# Minibinder mutants against a site-specific integrase

The target was a site-specific integrase from Microcoleaceae, possibly a single domain of it.

Target sequence: MKIFRFGQATPMNQASYELISKHLFTEIHKVFLAIAWYTGERPDAILKSQVSQFYVNPSRRIVRSEILYSATTRKDKKTREIPCHPKLEQILRDFECLESGYLFPSRVHKNDHLCRQAIDKAFRRALKKAGLENQGYSLYSARRGFITRLNNLGCSPGLIKSLSGHASLASLSRYIEISEEQRKNAIANF

Starting binder: QESEEERKFRRMLKLIMRVAYALMDNGGRDERAIRIFQAIIAVGAPSEEVLEALERLLEELESQ

In silico complex, binder last:
Amino acid sequence: MKIFRFGQATPMNQASYELISKHLFTEIHKVFLAIAWYTGERPDAILKSQVSQFYVNPSRRIVRSEILYSATTRKDKKTREIPCHPKLEQILRDFECLESGYLFPSRVHKNDHLCRQAIDKAFRRALKKAGLENQGYSLYSARRGFITRLNNLGCSPGLIKSLSGHASLASLSRYIEISEEQRKNAIANF
Amino acid sequence: QESEEERKFRRMLKLIMRVAYALMDNGGRDERAIRIFQAIIAVGAPSEEVLEALERLLEELESQ
Repeated sequence: MKIFRFGQATPMNQASYELISKHLFTEIHKVFLAIAWYTGERPDAILKSQVSQFYVNPSRRIVRSEILYSATTRKDKKTREIPCHPKLEQILRDFECLESGYLFPSRVHKNDHLCRQAIDKAFRRALKKAGLENQGYSLYSARRGFITRLNNLGCSPGLIKSLSGHASLASLSRYIEISEEQRKNAIANF
Repeated sequence: QESEEERKFRRMLKLIMRVAYALMDNGGRDERAIRIFQAIIAVGAPSEEVLEALERLLEELESQ
């Protein structure tokens, strides 16, 4: 189960990302979308993100140059680091957040994160204002756009999966083989 | 404990991501990057030659 559980979301491009972000109500929602756009991370993982994954020192606005990629399992002690995009780094430097805990805290429950329904609602409202309703956009569209941009740069599907922090060295050759079969299957469904 | 090969693999992925970020900001495809990405696929493992090529390309892209 990869990124298209409920059909393929329309990938954002630069113009649609900027337009949707413009119509998001709060800085919290804008930052949420920026993380998805610049890292390709899944919405649920972003919602669970901790301040410490992105900041060395949030009160001083010191952002990590390599952000801590979200969870392996709760028992996995390995932390994955990925480079922070310079534009995301600036967005995070300008973002006012708590000193610890969830990057996106719940307004209602102090020990919880922003709920999926709240961000979904804000996203759908932004789509309406942007004139992008009923065109297949969802919160996964930013992740889809990230993957599309990597593909357009010449990254194979297997390499893209490795870049997302989900692959080990041992699994790269398997992803290459799977990607070849997936490519053939996509062509067959043309 | 990470092996040296796994460390090289992680370093390669970080360099590829930094190159990708630089190209995304500058409007896309670069033939040098495509050749390096294809070489990685063909070999299936990191090499010092690939790492050095990525480092050199990244330095050029970031100096712009």

All structures and binding effects described here were computed rather than measured.

## Binder helix 1 and neighboring positions

Glu5Leu/Ala39Val raised the predicted affinity over the starting design. Neither original residue had a steady contact, whereas Leu5 in helix 1 packed against target Leu169 and Val39 in helix 2 against target Phe190. Either hydrophobic contact could have helped. Both mutations were carried forward.

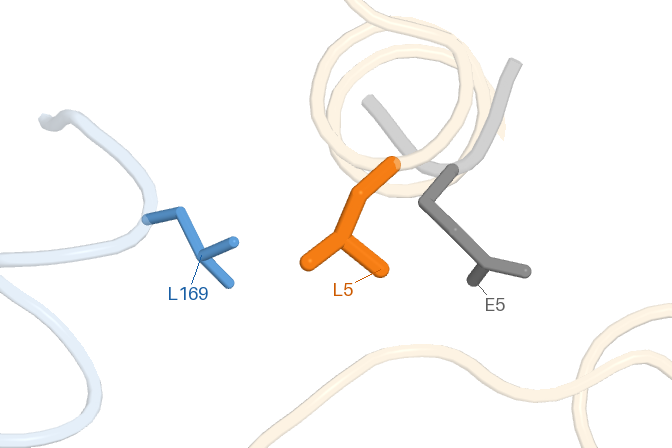
Glu5Leu beside target Leu169, with the old side chain gray, the new one orange and target residues blue. Each close-up shows one of several predicted models, with close polar atoms joined by dashes; the discussion ignores those that don't recur across predictions.

With Phe9Leu/Phe37Tyr, predicted association was strongly disfavored relative to the best design so far. Binder Phe9 had lain against target Ala167, Ser168, Leu169 and Leu172, and Phe37 against target Gly154, Cys155 and Leu159. The mutant could not be placed reliably. A hydroxyl at 37 may have suited that nonpolar patch poorly, but its effect was not isolated.

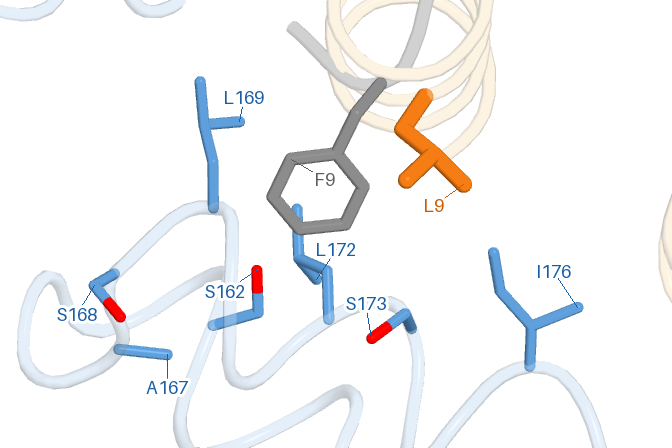
Phe9Leu with target Ala167, Ser168, Leu169 and Leu172.

Glu2Tyr/Met17Val/Tyr21Lys/Ala53Val was computed to be severely destabilizing for binding, and left no dependable model. Binder Met17 had reached target Ile82, Pro83, Phe146 and Leu163, while Tyr21 had rested on target Pro83, Cys84 and His85. A short valine and a charged lysine probably replaced that packing badly, though the other mutations may have contributed.

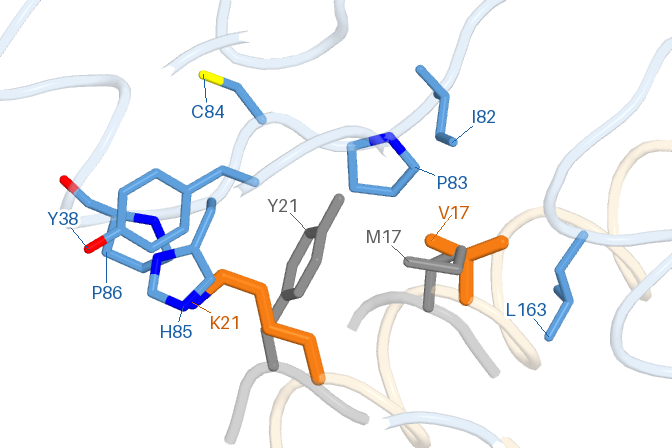
Tyr21Lys and Met17Val laid onto the earlier pose, near target Tyr38, Pro83, His85 and Leu163.

The Arg10Gln/Lys14Phe mutant was predicted to associate far less readily than the best design so far. Binder Arg10 had sat near a like charge, target Arg80, and Lys14 had formed salt bridges with target Glu66 and Glu81. No credible pose emerged. Any relief from repulsion may have been outweighed by putting a nonpolar ring beside those acids.

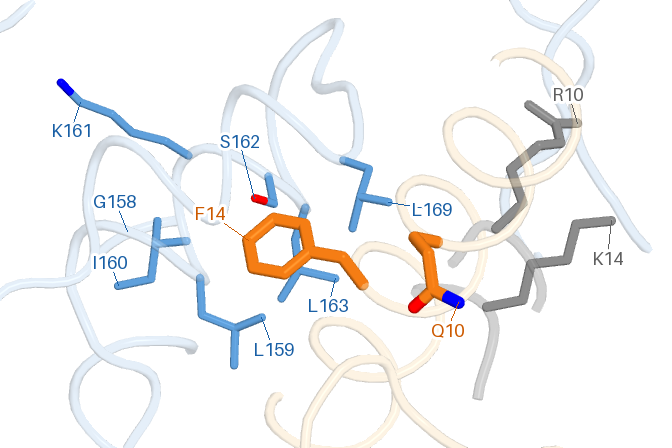
Lys14Phe and Arg10Gln laid onto the earlier pose, with target Leu159, Ser162, Leu163 and Leu169.

## The central helix and the rim near target Phe190

Leu13Lys/Asp25Gln/Val39Met/Glu49Ile lowered the predicted affinity. Binder Lys13 kept leucine's contact with target Leu163 but lost Ser162, and brought a charge to a hydrophobic site. Gln25 merely touched target His85, where aspartate had made a hydrogen bond along with a salt bridge to target Lys87. Positions 39 and 49 both left target Phe190. The losses could not be apportioned.

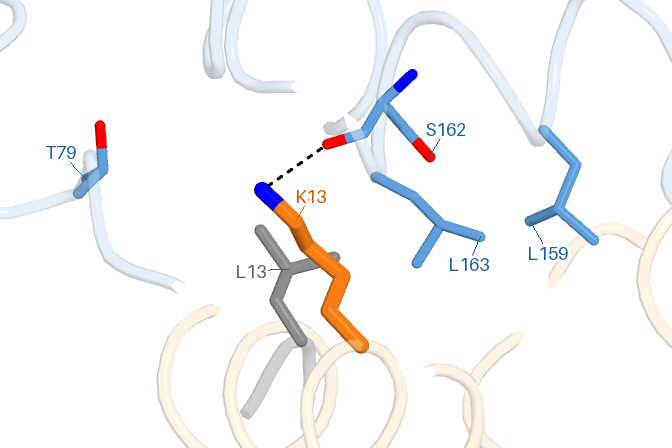
Leu13Lys near target Leu159, Ser162 and Leu163.

For Lys14Val/Ala20Met/Gln38Glu/Ala45Phe, modelled association was heavily disfavored, and the binder's placement was uncertain. Valine offered no polar partner for target Glu66 and Glu81, a plausible cost. The other three binder positions had only grazed the target, so crowding from the larger residues at 20 and 45 was also possible.

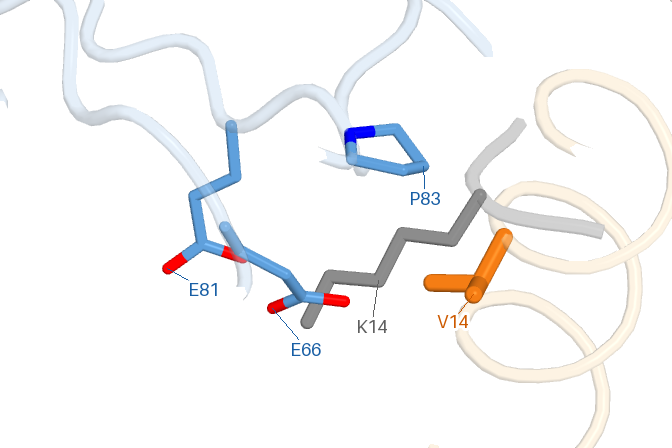
Lys14Val with target Glu66, Glu81 and Pro83.

Val39Met/Gly44Phe/Ala45Phe/Ala53Arg was predicted to destabilize binding. Binder positions 39 and 53 lost target Phe190, and Phe44, in a loop, found no steady partner. Phe45 reached target Leu159, but the binder shifted, separating its Phe37 from that leucine and its Phe9 from target Leu172. The added bulk seemed to displace useful packing.

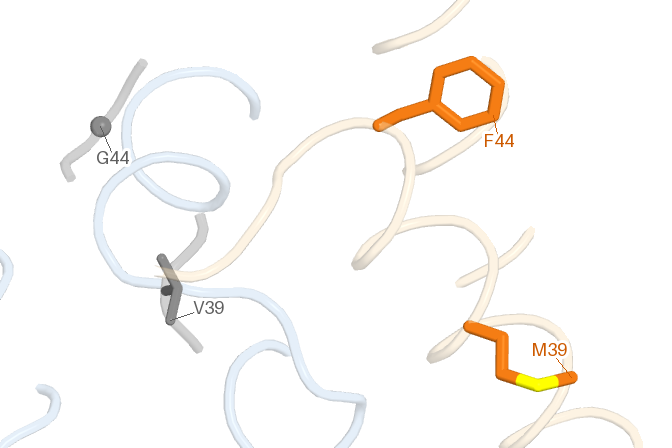
Gly44Phe and Val39Met, with the old binder laid onto the new pose and no target residue close enough to draw.

## The surface from target Pro83 to Leu153

The Ala20Ile mutant was computed to associate about as readily as the best design so far, and was not kept. Isoleucine packed against target Leu150 and Leu153, which alanine had only brushed. As the pose moved, binder Ile34 and Gln38 gained Leu153, but Met24 lost it and Phe37 lost target Leu159. Gains and losses apparently cancelled.

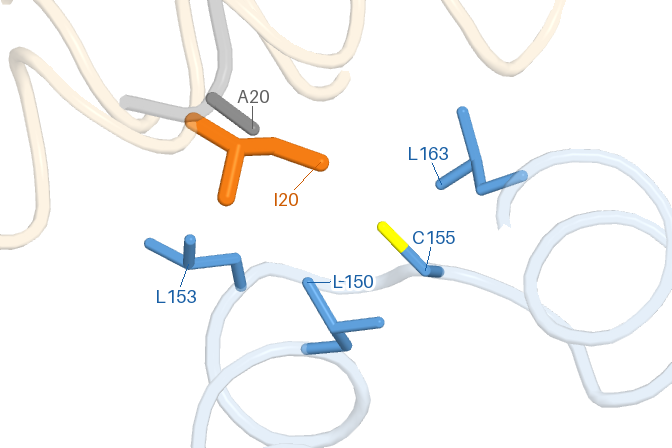
Ala20Ile among target Leu150, Leu153, Cys155 and Leu163.

Tyr21Gln sharply lowered the predicted affinity, leaving no trustworthy pose. The binder's tyrosine had hydrogen-bonded to the backbone of target Tyr38 and Pro83 and packed along Pro83, Cys84 and His85. Glutamine can also form hydrogen bonds, so the broad aromatic ring was probably the greater loss.

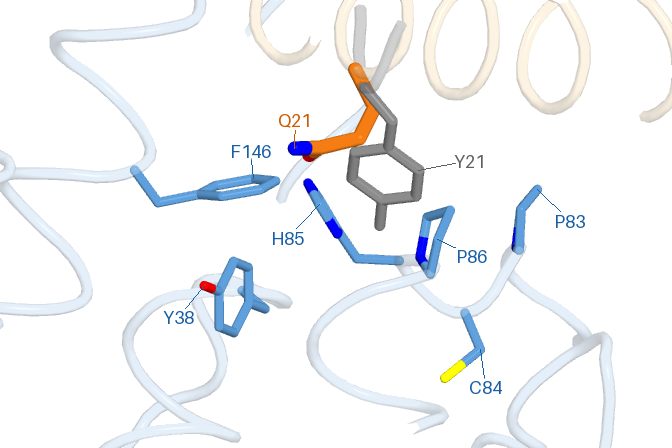
Tyr21Gln laid onto the earlier pose, beside target Tyr38, Pro83, Cys84 and His85.

With Met24Phe, association was predicted to be strongly disfavored, and no reliable complex was obtained. Binder Met24 had fitted against target Arg149, Leu150 and Leu153. Phenylalanine is also hydrophobic, which suggested a problem of shape: a rigid ring cannot bend into a site as methionine can.

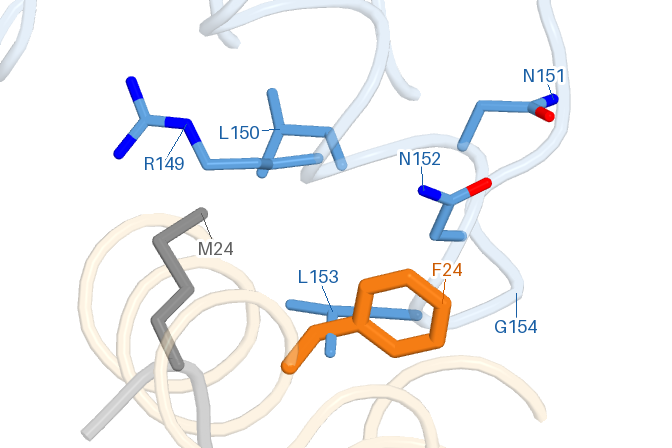
Met24Phe laid onto the earlier pose, near target Arg149, Leu150 and Leu153.

Gly28Met/Arg35Tyr/Val39Pro/Ile40Arg was modelled as destabilizing for binding. Binder Met28 and Tyr35 made no lasting contact. In a shifted pose, Pro39 traded target Phe190 for Ser156, and Arg40 met target Ile178. Proline may have distorted helix 2, though the contacts alone did not explain the decline.

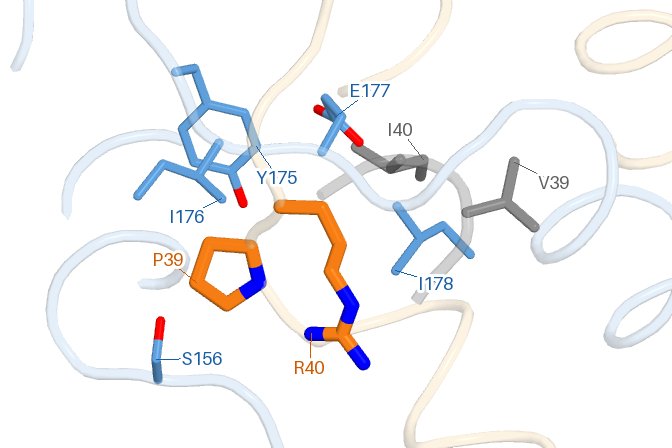
Ile40Arg and Val39Pro near target Ser156 and Ile178, with the old binder laid onto the new pose.

The Met24Trp mutant was predicted to associate much less readily than the best design so far, and could not be positioned with confidence. Like phenylalanine, tryptophan was presumably too wide and stiff for methionine's place against target Arg149, Leu150 and Leu153.

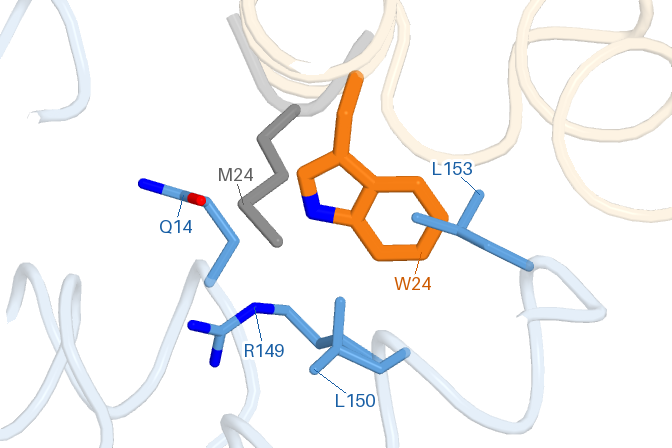
Met24Trp with target Arg149, Leu150 and Leu153.

Tyr21Trp raised the predicted affinity. Tryptophan gave up tyrosine's backbone hydrogen bonds and packed against target Tyr38, His85 and Phe146, suggesting that aromatic surface mattered more here. The pose shifted: binder Phe37 and Gln38 engaged target Leu153 and Ile41 reached target Cys155, while Phe37 left target Leu159 and Asp25 lost its salt bridge to target Lys87. This mutant became the best design so far.

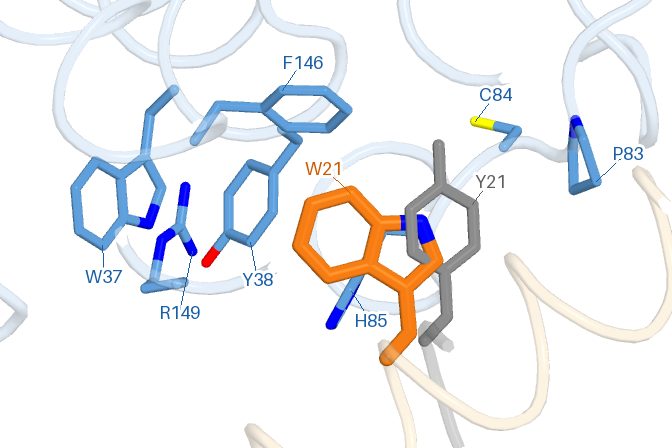
Tyr21Trp among target Tyr38, Pro83, His85 and Phe146.

## The edges of the interface

For Ala53Gly, computed association was strongly disfavored relative to the best design so far. The alanine, in binder helix 3, had no steady contact, and glycine only skimmed target Phe190. Yet the pose changed, with binder Phe9 losing target Tyr175 and Met17 losing target Leu163. Glycine favors helices poorly, so it may have loosened the fold supporting the interface.

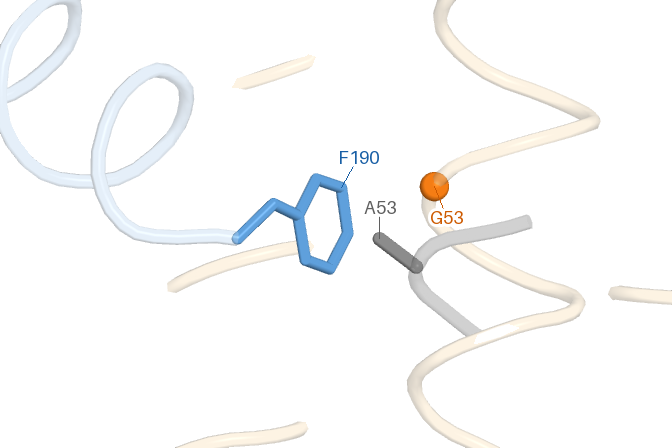
Ala53Gly near target Phe190, with the old binder laid onto the new pose.

Phe9Val/Gly28Phe/Arg29Lys/Gln38Arg was predicted to stabilize binding. Binder Phe28 gave an idle loop position contacts with target Arg149, Asn152 and Leu153. Arg38 kept glutamine's hydrogen bond to the Leu153 backbone and added one to that of Asn152, as suits a side chain rich in donors. Val9 retained target Tyr175 but lost Leu172, and position 29 remained free. Positions 28 and 38 were plausible, unproven sources of the gain. All four mutations were carried forward.

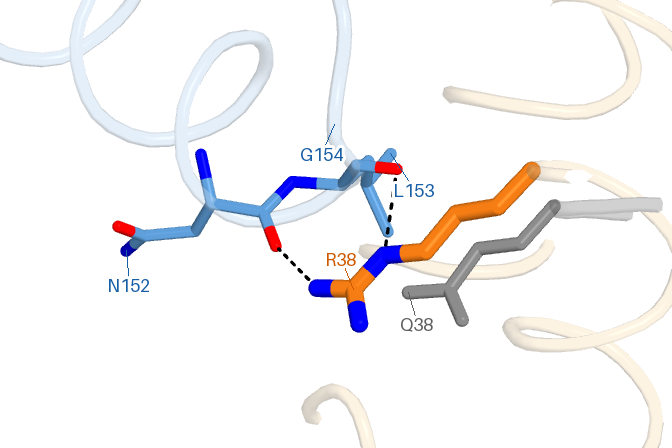
Gln38Arg beside target Asn152, Leu153 and Gly154.

The Leu5Gln/Phe28Asp/Ile34Phe/Arg38Lys mutant was expected to associate less readily than the best design so far. Binder Asp28 lost the ring's packing, and Lys38 lost both backbone hydrogen bonds despite keeping the charge. Gln5 still touched target Ile176, and Phe34 target Leu153. This supported a role for Phe28 or Arg38 without separating them.

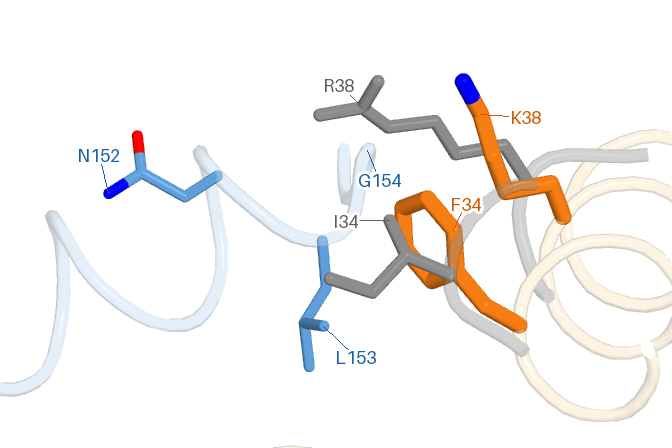
Arg38Lys and Ile34Phe near target Asn152, Leu153 and Gly154.

Arg10Trp/Lys14Asn left the predicted affinity essentially unchanged and was not adopted. Binder Trp10 gained packing against target Arg80 and Leu172. Asn14 lost both salt bridges but hydrogen-bonded to target Glu66 and stayed against Pro83. The salt bridges were thus dispensable in this pairing, perhaps because the new contacts compensated.

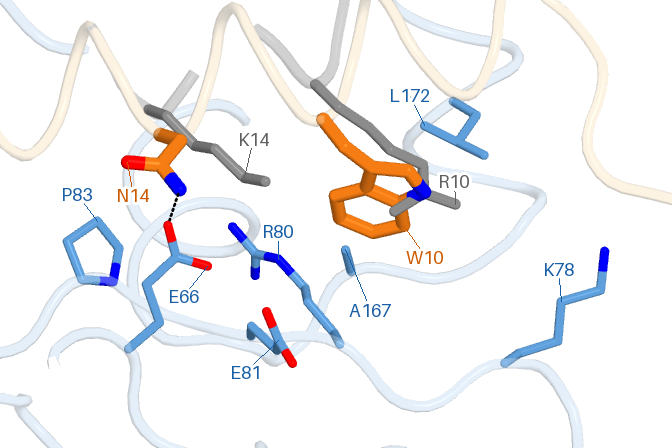
Lys14Asn and Arg10Trp with target Glu66, Arg80, Glu81, Pro83 and Leu172.

## The final design and the target's preferences

The best design overall carried Glu5Leu/Phe9Val/Tyr21Trp/Gly28Phe/Arg29Lys/Gln38Arg/Ala39Val. It was predicted to bind far better than the start, with a confidently modelled interface.

Final binder: QESELERKVRRMLKLIMRVAWALMDNGFKDERAIRIFRVIIAVGAPSEEVLEALERLLEELESQ

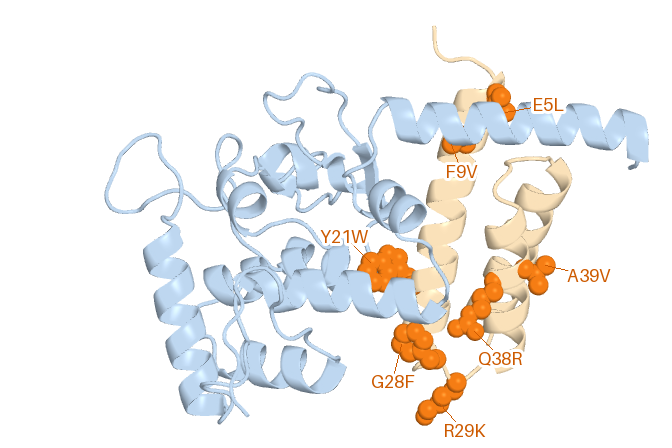
The final complex, with the target pale blue, the binder pale orange and side chains that differ from the start shown as orange spheres.

The predictions favored a hydrophobic face on binder helix 1, with Leu13, Ile16 and Met17 covering target Leu163 and its surroundings. Single mutations gave the firmest guidance: a large aromatic at 21, preferably tryptophan, against target Tyr38, His85 and Phe146, and a flexible methionine at 24 against target Arg149, Leu150 and Leu153.

Evidence from combined mutations favored Phe28 and Arg38 around target Asn152 and Leu153, with Phe37 nearby, and a polar residue at 14 facing target Glu66 and Glu81. Aliphatic residues served at 5 and 9, beside target Ile176 and Tyr175.

The predictions argued against glutamine at 21, aromatic rings at 24 and glycine at 53. Less certainly, they also disfavored nonpolar residues at 14, lysine at 13 or 21, proline in helix 2 and bulky residues at 44 and 45.